User: The target is a bacterial EthD family reductase.

Target sequence: MFKVIGIIKRPLGMDFDAFKTWWLTEHAPKVKQWPGLVKYTINLCTTPDQPFDGVAEVWFETRAAMDAVFDTPQGQYARAGATATASSLVILLSEEHPIVT

Starting nanobody, numbered sequentially along the chain: QVQLVETGGGLVQAGGSLRLSCAASGRTDNIVQTAWFRQAPGTEREFVALIIFDGFTYYADSVKGRFVISRDNDKNMAYLQMNSLKSEDTAIYYCGAKVASPGLFYVFSEGSIYWGQGTQVTVSS

Reply: All structures and binding outcomes here are predictions, with no experimental measurements behind them.

User: What are serine in place of the nanobody's Val32 and leucine in place of its Tyr58 predicted to do to binding?

Reply: Predicted binding becomes far weaker, so the starting design remains the reference. Val32 in CDR1 rests on the target's Ala84, while Tyr58 in CDR2 lies against the target's Met14 and Ala18 and hydrogen-bonds to Asp15. The mutant has no reliable pose, and either substitution could be responsible.

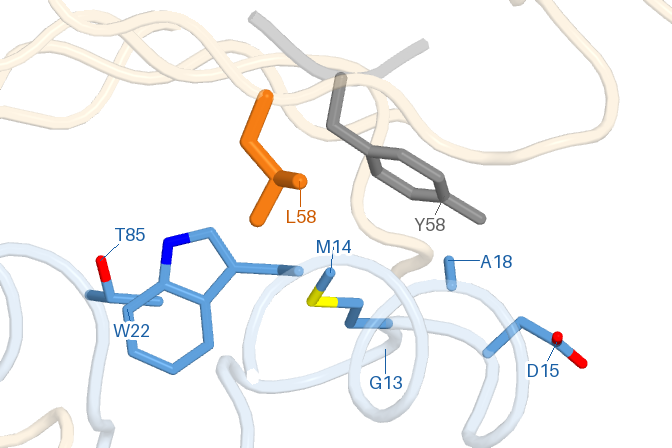
Leucine in place of Tyr58 near the target's Met14, Asp15 and Ala18, with the old side chain gray, the new one orange and target residues blue. In every panel, a dashed line is a polar contact in that particular model; the text follows the consensus of the predictions, so the two can differ.

User: Does methionine in place of Tyr58, alone, give the target a stronger predicted partner?

Reply: No, a weaker one, again without a dependable pose. Methionine is hydrophobic but lacks tyrosine's ring and hydroxyl, so it probably cannot combine packing with a hydrogen bond to the target's Asp15.

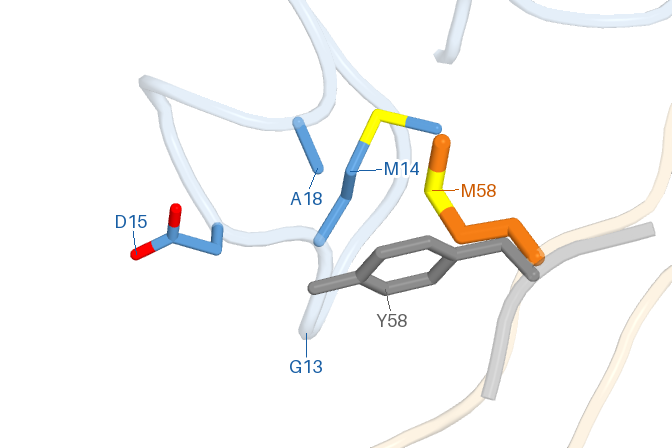
Methionine in place of Tyr58, near the target's Met14, Asp15 and Ala18.

User: Is the mutant with arginine in place of Gln33 predicted to be the better binder?

Reply: Yes, predicted better, and it becomes the reference. Gln33 in CDR1 hydrogen-bonds to the backbone of the target's Ala84. Arginine keeps that bond and also reaches the Thr85 backbone. Its length and positive charge plausibly suit the exposed carbonyls at this helix end.

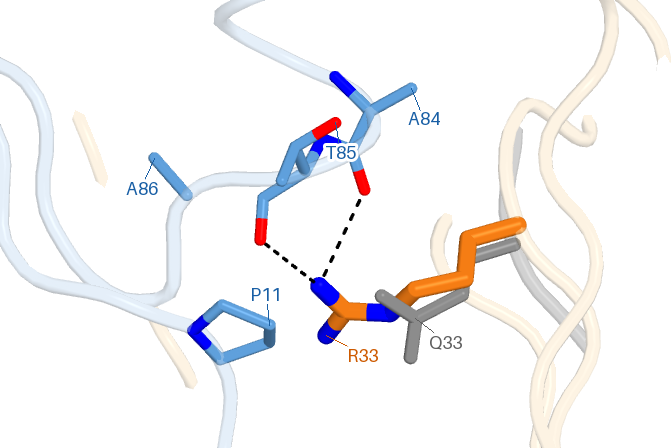
Arginine in place of Gln33, near the target's Ala84, Thr85 and Ala86.

User: Arginine in place of Leu50 with tyrosine in place of Val107 would impair predicted recognition. True?

Reply: True, and severely. At CDR2 position 50, arginine keeps leucine's contact with the target's Pro11 and adds a hydrogen bond to the Leu12 backbone. In CDR3, Tyr107 sits on the target's Val90, whereas valine grazed Leu89. The nanobody's Arg33 loses its bond to the target's Thr85. Burying a charge beside a nonpolar loop may be costly, but neither substitution is isolated.

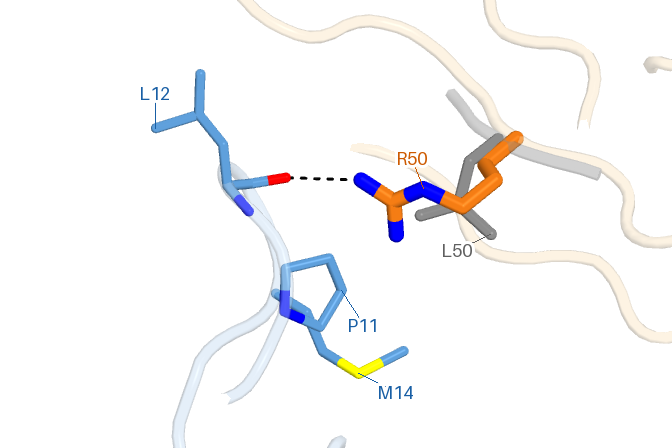
Arginine in place of Leu50, near the target's Pro11, Leu12 and Met14.

User: Is modelled binding preserved, improved or reduced with valine in place of Phe53?

Reply: Greatly reduced. This CDR2 ring covers Tyr77, Ala80, Gly81 and Ala84 on a target helix, while valine only brushes Ala84. Alanine and glycine leave a shallow surface that a short, branched side chain probably cannot fill. New packing by the nanobody's Arg33 and Ile52 does not compensate.

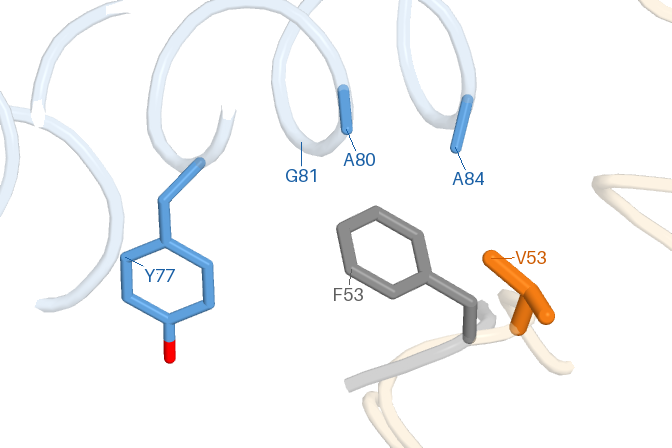
Valine in place of Phe53, near the target's Tyr77, Ala80, Gly81 and Ala84.

User: Do tryptophan in place of Phe53 and glutamate in place of Asp54 undermine the reference's predicted binding?

Reply: Yes, heavily. Glutamate retains aspartate's salt bridge to the target's Lys30. Tryptophan still meets the target's Tyr77 and Ala80 but loses Gly81 and Ala84. The larger ring may sit poorly, though the longer acid could also contribute.

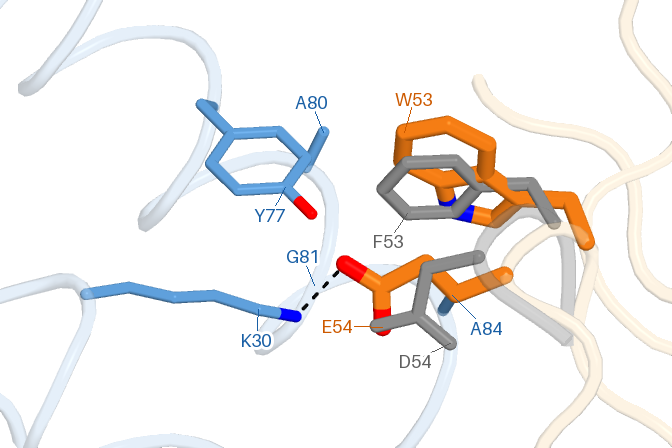
Tryptophan in place of Phe53 and glutamate in place of Asp54, near the target's Lys30, Tyr77 and Ala80.

User: What is the expected effect of threonine in place of Phe105 and proline in place of Phe108?

Reply: Predicted binding is about unchanged, and the reference stays. In CDR3, Thr105 trades packing on the target's Phe70, Ile91 and Leu93 for a backbone hydrogen bond with Ile91. Proline, which has no backbone NH, loses Phe108's hydrogen bond and packing with the target's Leu89. Both rings seem dispensable.

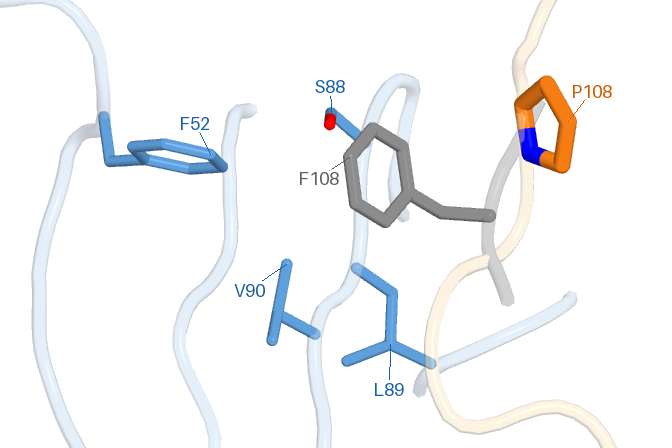
Proline in place of Phe108, near the target's Ser88, Leu89 and Val90.

User: Do methionine in place of Phe53 and serine in place of Asp54 make a stronger predicted partner?

Reply: No, a much weaker one, with no trustworthy pose. The mutant gives up both the ring on the target's helix and the charge that pairs with its Lys30, and these losses cannot be separated.

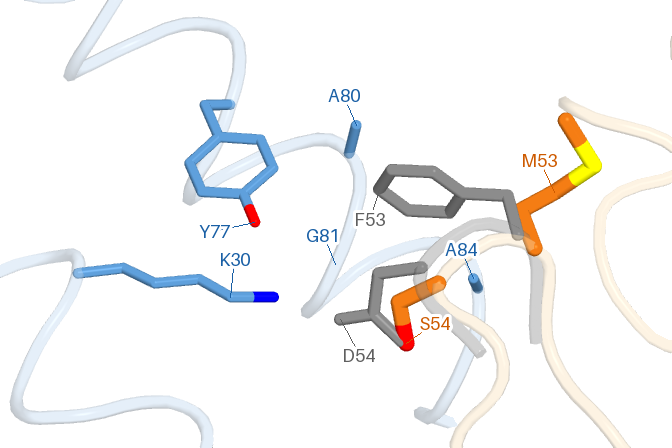
Methionine in place of Phe53 and serine in place of Asp54, near the target's Lys30, Tyr77 and Ala84.

User: With isoleucine in place of both Phe56 and Val107, is the mutant predicted to bind better?

Reply: No, predicted far worse, and it finds no convincing pose. Phe56 in CDR2 lies against the target's Trp22 and Glu26, whereas Val107 only skims the target's Leu89. Losing the ring seems the likelier cause, though this pair cannot prove it.

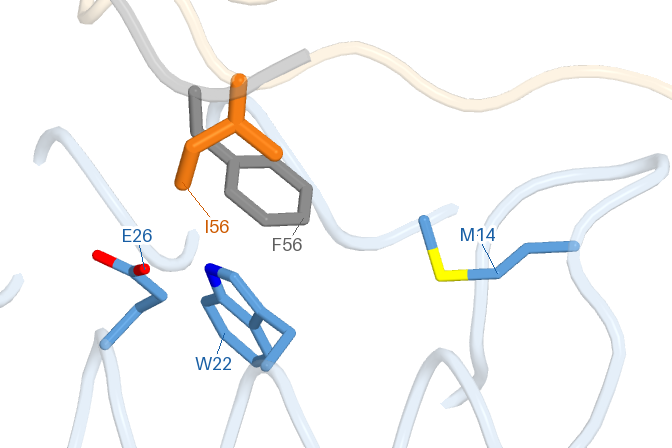
Isoleucine in place of Phe56, near the target's Met14, Trp22 and Glu26.

User: Glutamine in place of Arg33 with isoleucine in place of Phe108 would impair modelled recognition. True?

Reply: True, it would be impaired. Glutamine bonds to the target's Ala84 backbone but not Thr85, undoing the earlier gain. Ile108 touches the target's Val90, losing phenylalanine's packing and backbone bond with Leu89. The reversal at 33 may be explanation enough.

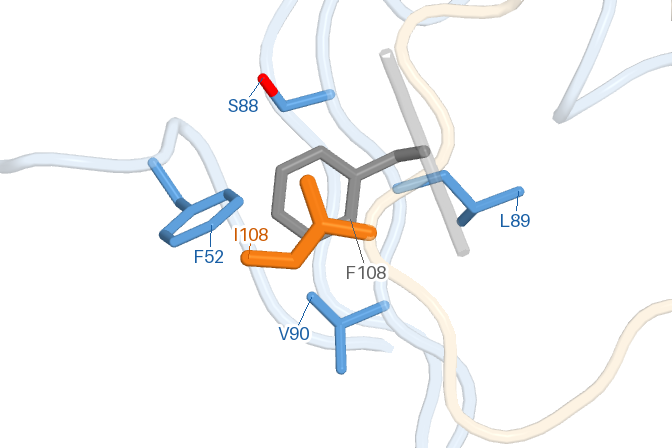
Isoleucine in place of Phe108, near the target's Ser88, Leu89 and Val90.

User: How does predicted binding fare with threonine in place of Ile52 and tryptophan in place of Phe53?

Reply: It is reduced. Thr52 keeps isoleucine's contact with the target's Ala84. Trp53 meets the target's Tyr77 and Ala80 and hydrogen-bonds to the Ala80 backbone, but again leaves Gly81 and Ala84. The added bond apparently cannot offset poorer coverage, although threonine's polarity may matter too.

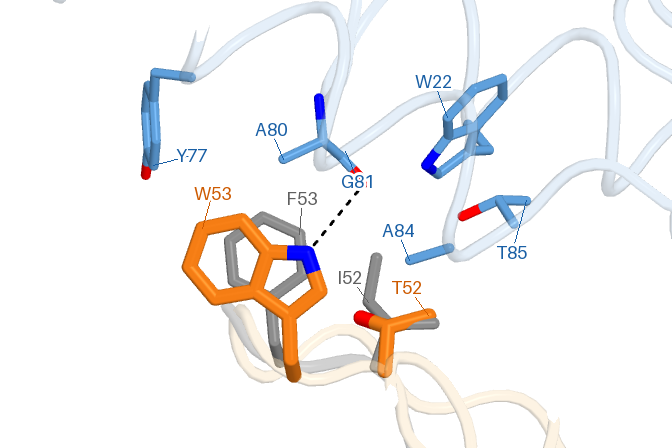
Tryptophan in place of Phe53 and threonine in place of Ile52, near the target's Tyr77, Ala80 and Ala84.

User: Does methionine in place of Arg33 undermine the modelled binding?

Reply: No, it keeps pace, and the reference retains arginine. Methionine exchanges the hydrogen bonds to the target's Ala84 and Thr85 for packing on Ala84. The nanobody's Val32 gains the target's Thr83, while its Phe108 loses the backbone bond to Leu89. Nonpolar contact can apparently stand in for arginine's bonds.

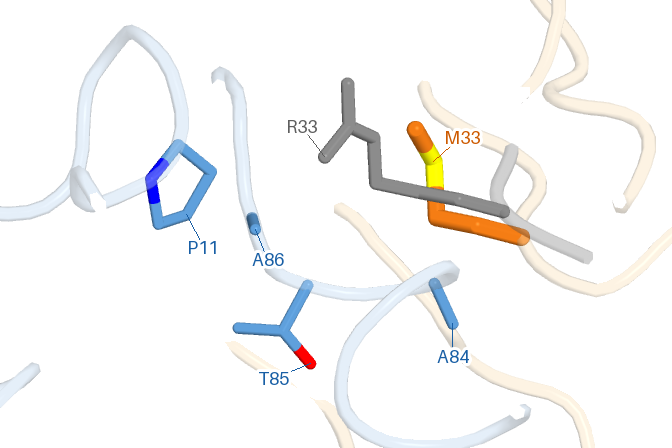
Methionine in place of Arg33, near the target's Pro11, Ala84 and Thr85.

User: What predicted consequence do leucine in place of Ala100 and proline in place of Phe108 have?

Reply: Predicted binding becomes stronger, making this the new reference. Ala100 in CDR3 has no lasting contact, but leucine reaches the target's Thr83. The nanobody's Val32 and Lys98 also settle on Thr83, and its Ser101 backbone bonds to the target's Arg79. Pro108 again loses the target's Leu89. Fuller coverage of the helix is a plausible cause, though leucine is never tested alone.

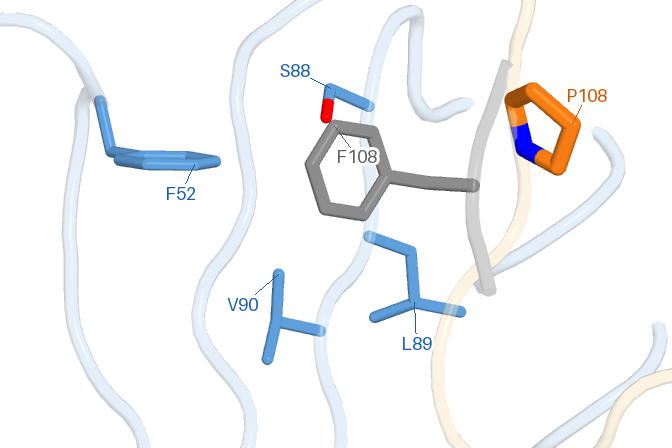
Proline in place of Phe108, near the target's Ser88, Leu89 and Val90.

User: Do glutamate in place of Pro102 and leucine in place of Tyr106 give a stronger partner in the predictions?

Reply: No, a weaker one. Pro102 grazes the target's Arg79, yet glutamate forms no stable contact despite its opposite charge. Leu106 loses tyrosine's packing on the target's Val90 and only brushes Ile91. Hydrogen bonds to the target's Arg79 and Ile91 also disappear, perhaps because removing proline loosens CDR3.

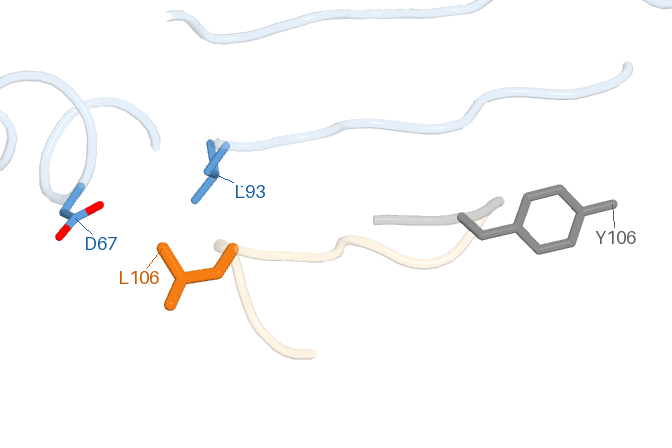
Leucine in place of Tyr106, near the target's Asp67 and Leu93, with the old binder laid onto the new pose.

User: Is a mutant with tryptophan in place of Phe105 and glycine in place of Ser109 predicted to be better?

Reply: No, predicted comparable, so the reference stands. Tryptophan keeps the target's Leu93 and adds Phe70 and Arg79, but loses the backbone bond with Ile91. Glycine gives up serine's backbone bond with the target's Ser87. Gains and losses may roughly cancel.

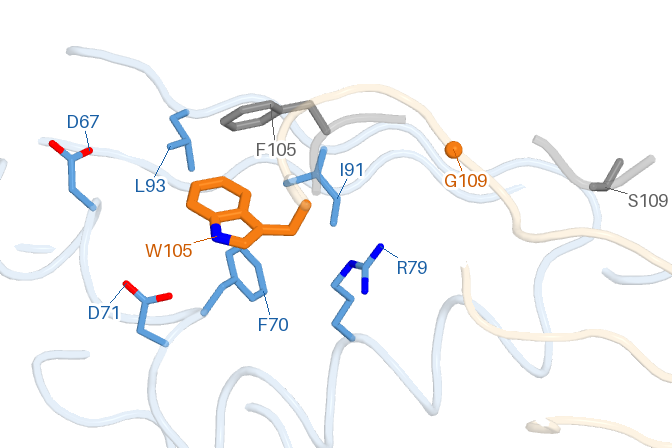
Tryptophan in place of Phe105 and glycine in place of Ser109, with the target's Phe70, Arg79 and Leu93 and the old binder laid onto the new pose.

User: Tryptophan in place of Phe53 with glycine in place of Ser109 would impair predicted recognition. True?

Reply: True, sharply. Trp53 covers the target's Tyr77, Ala80 and Gly81 but misses Ala84, and Gly109 loses the backbone bond with the target's Ser87. Glycine is tolerated in the previous mutant, while every Trp53 mutant falls behind, so suspicion rests on tryptophan.

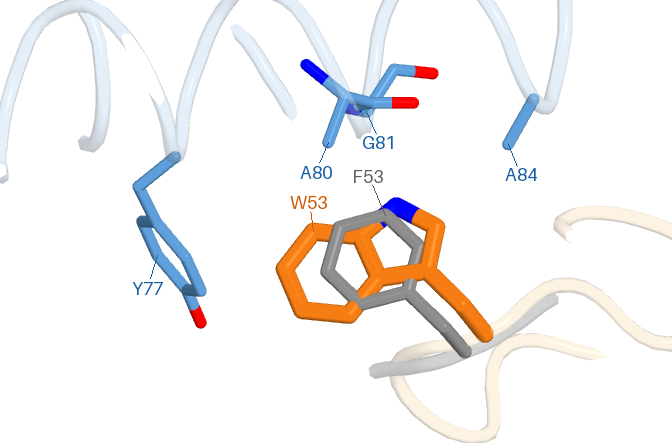
Tryptophan in place of Phe53, near the target's Tyr77, Ala80, Gly81 and Ala84.

User: Is computed binding preserved, improved or reduced by valine in place of Lys98 and aspartate in place of Tyr106?

Reply: Improved, and this mutant becomes the reference. In CDR3, Val98 loses lysine's hydrogen bonds to the target's Thr83 and Ala86 backbone, and Asp106 loses tyrosine's contact with Val90. These losses do not explain the gain. Rearrangement elsewhere might: the nanobody's Arg33 switches from the target's Thr85 to Ala86, its Phe56 gains Met14, and its Tyr58 bonds to the Asp15 backbone.

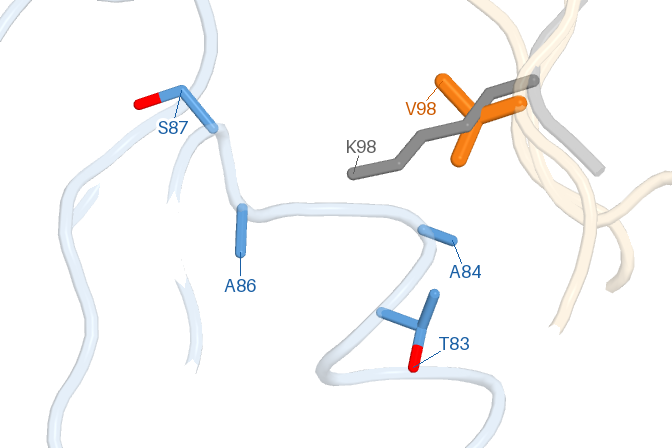
Valine in place of Lys98, near the target's Thr83, Ala84 and Ala86.

User: Do alanine in place of Val32 and threonine in place of Asp54 undermine the reference's predicted binding?

Reply: Yes, badly. Val32 spans the target's Ala80, Thr83 and Ala84, while alanine reaches only Ala84. Thr54 touches the target's Tyr77 but cannot form the salt bridge with Lys30. Both losses probably matter, in unknown proportions.

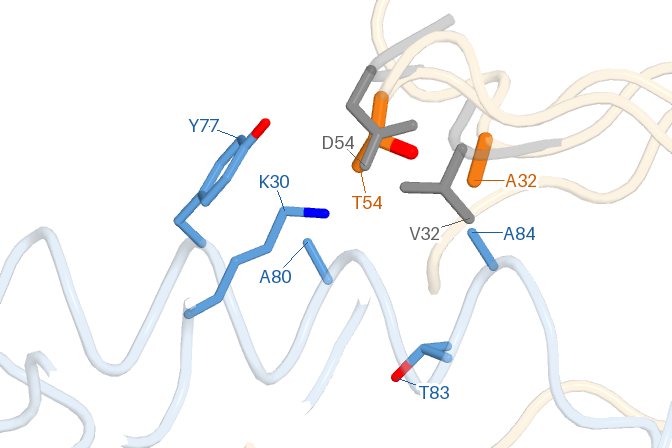
Alanine in place of Val32 and threonine in place of Asp54, near the target's Lys30, Ala80 and Thr83.

User: Which design is best overall?

Reply: The last reference, which carries Arg33, Val98, Leu100, Asp106 and Pro108. It is predicted to bind far better than the starting design, with a confidently modelled interface.

Final sequence: QVQLVETGGGLVQAGGSLRLSCAASGRTDNIVRTAWFRQAPGTEREFVALIIFDGFTYYADSVKGRFVISRDNDKNMAYLQMNSLKSEDTAIYYCGAVVLSPGLFDVPSEGSIYWGQGTQVTVSS

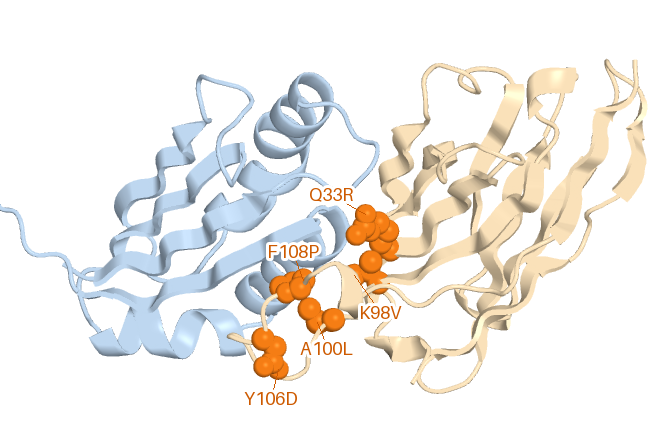
The final complex, with the target pale blue, the nanobody pale orange and side chains that differ from the start as orange spheres.

User: What does this target want from a binder?

Reply: The predictions favor close nonpolar coverage of the target's helix from Tyr77 to Ala84, supplied by the nanobody's Phe53, Val32, Ile52 and Leu100. At the helix end, nanobody position 33 does better with arginine or methionine than with glutamine. They also favor keeping the rest of CDR2: Leu50 on the target's Pro11, Asp54 paired with its Lys30, Phe56 against its Trp22 and Glu26, and Tyr58 by its Met14 and Asp15. Of these, only Tyr58 is tested alone.

CDR3 is more permissive, with the rings at 105, 106 and 108 replaceable in some combinations. The predictions argue against smaller or larger side chains at 53 and against losing tyrosine at 58. Less directly, they discourage shrinking Val32, placing a charge at 50, or replacing Asp54 or Phe56.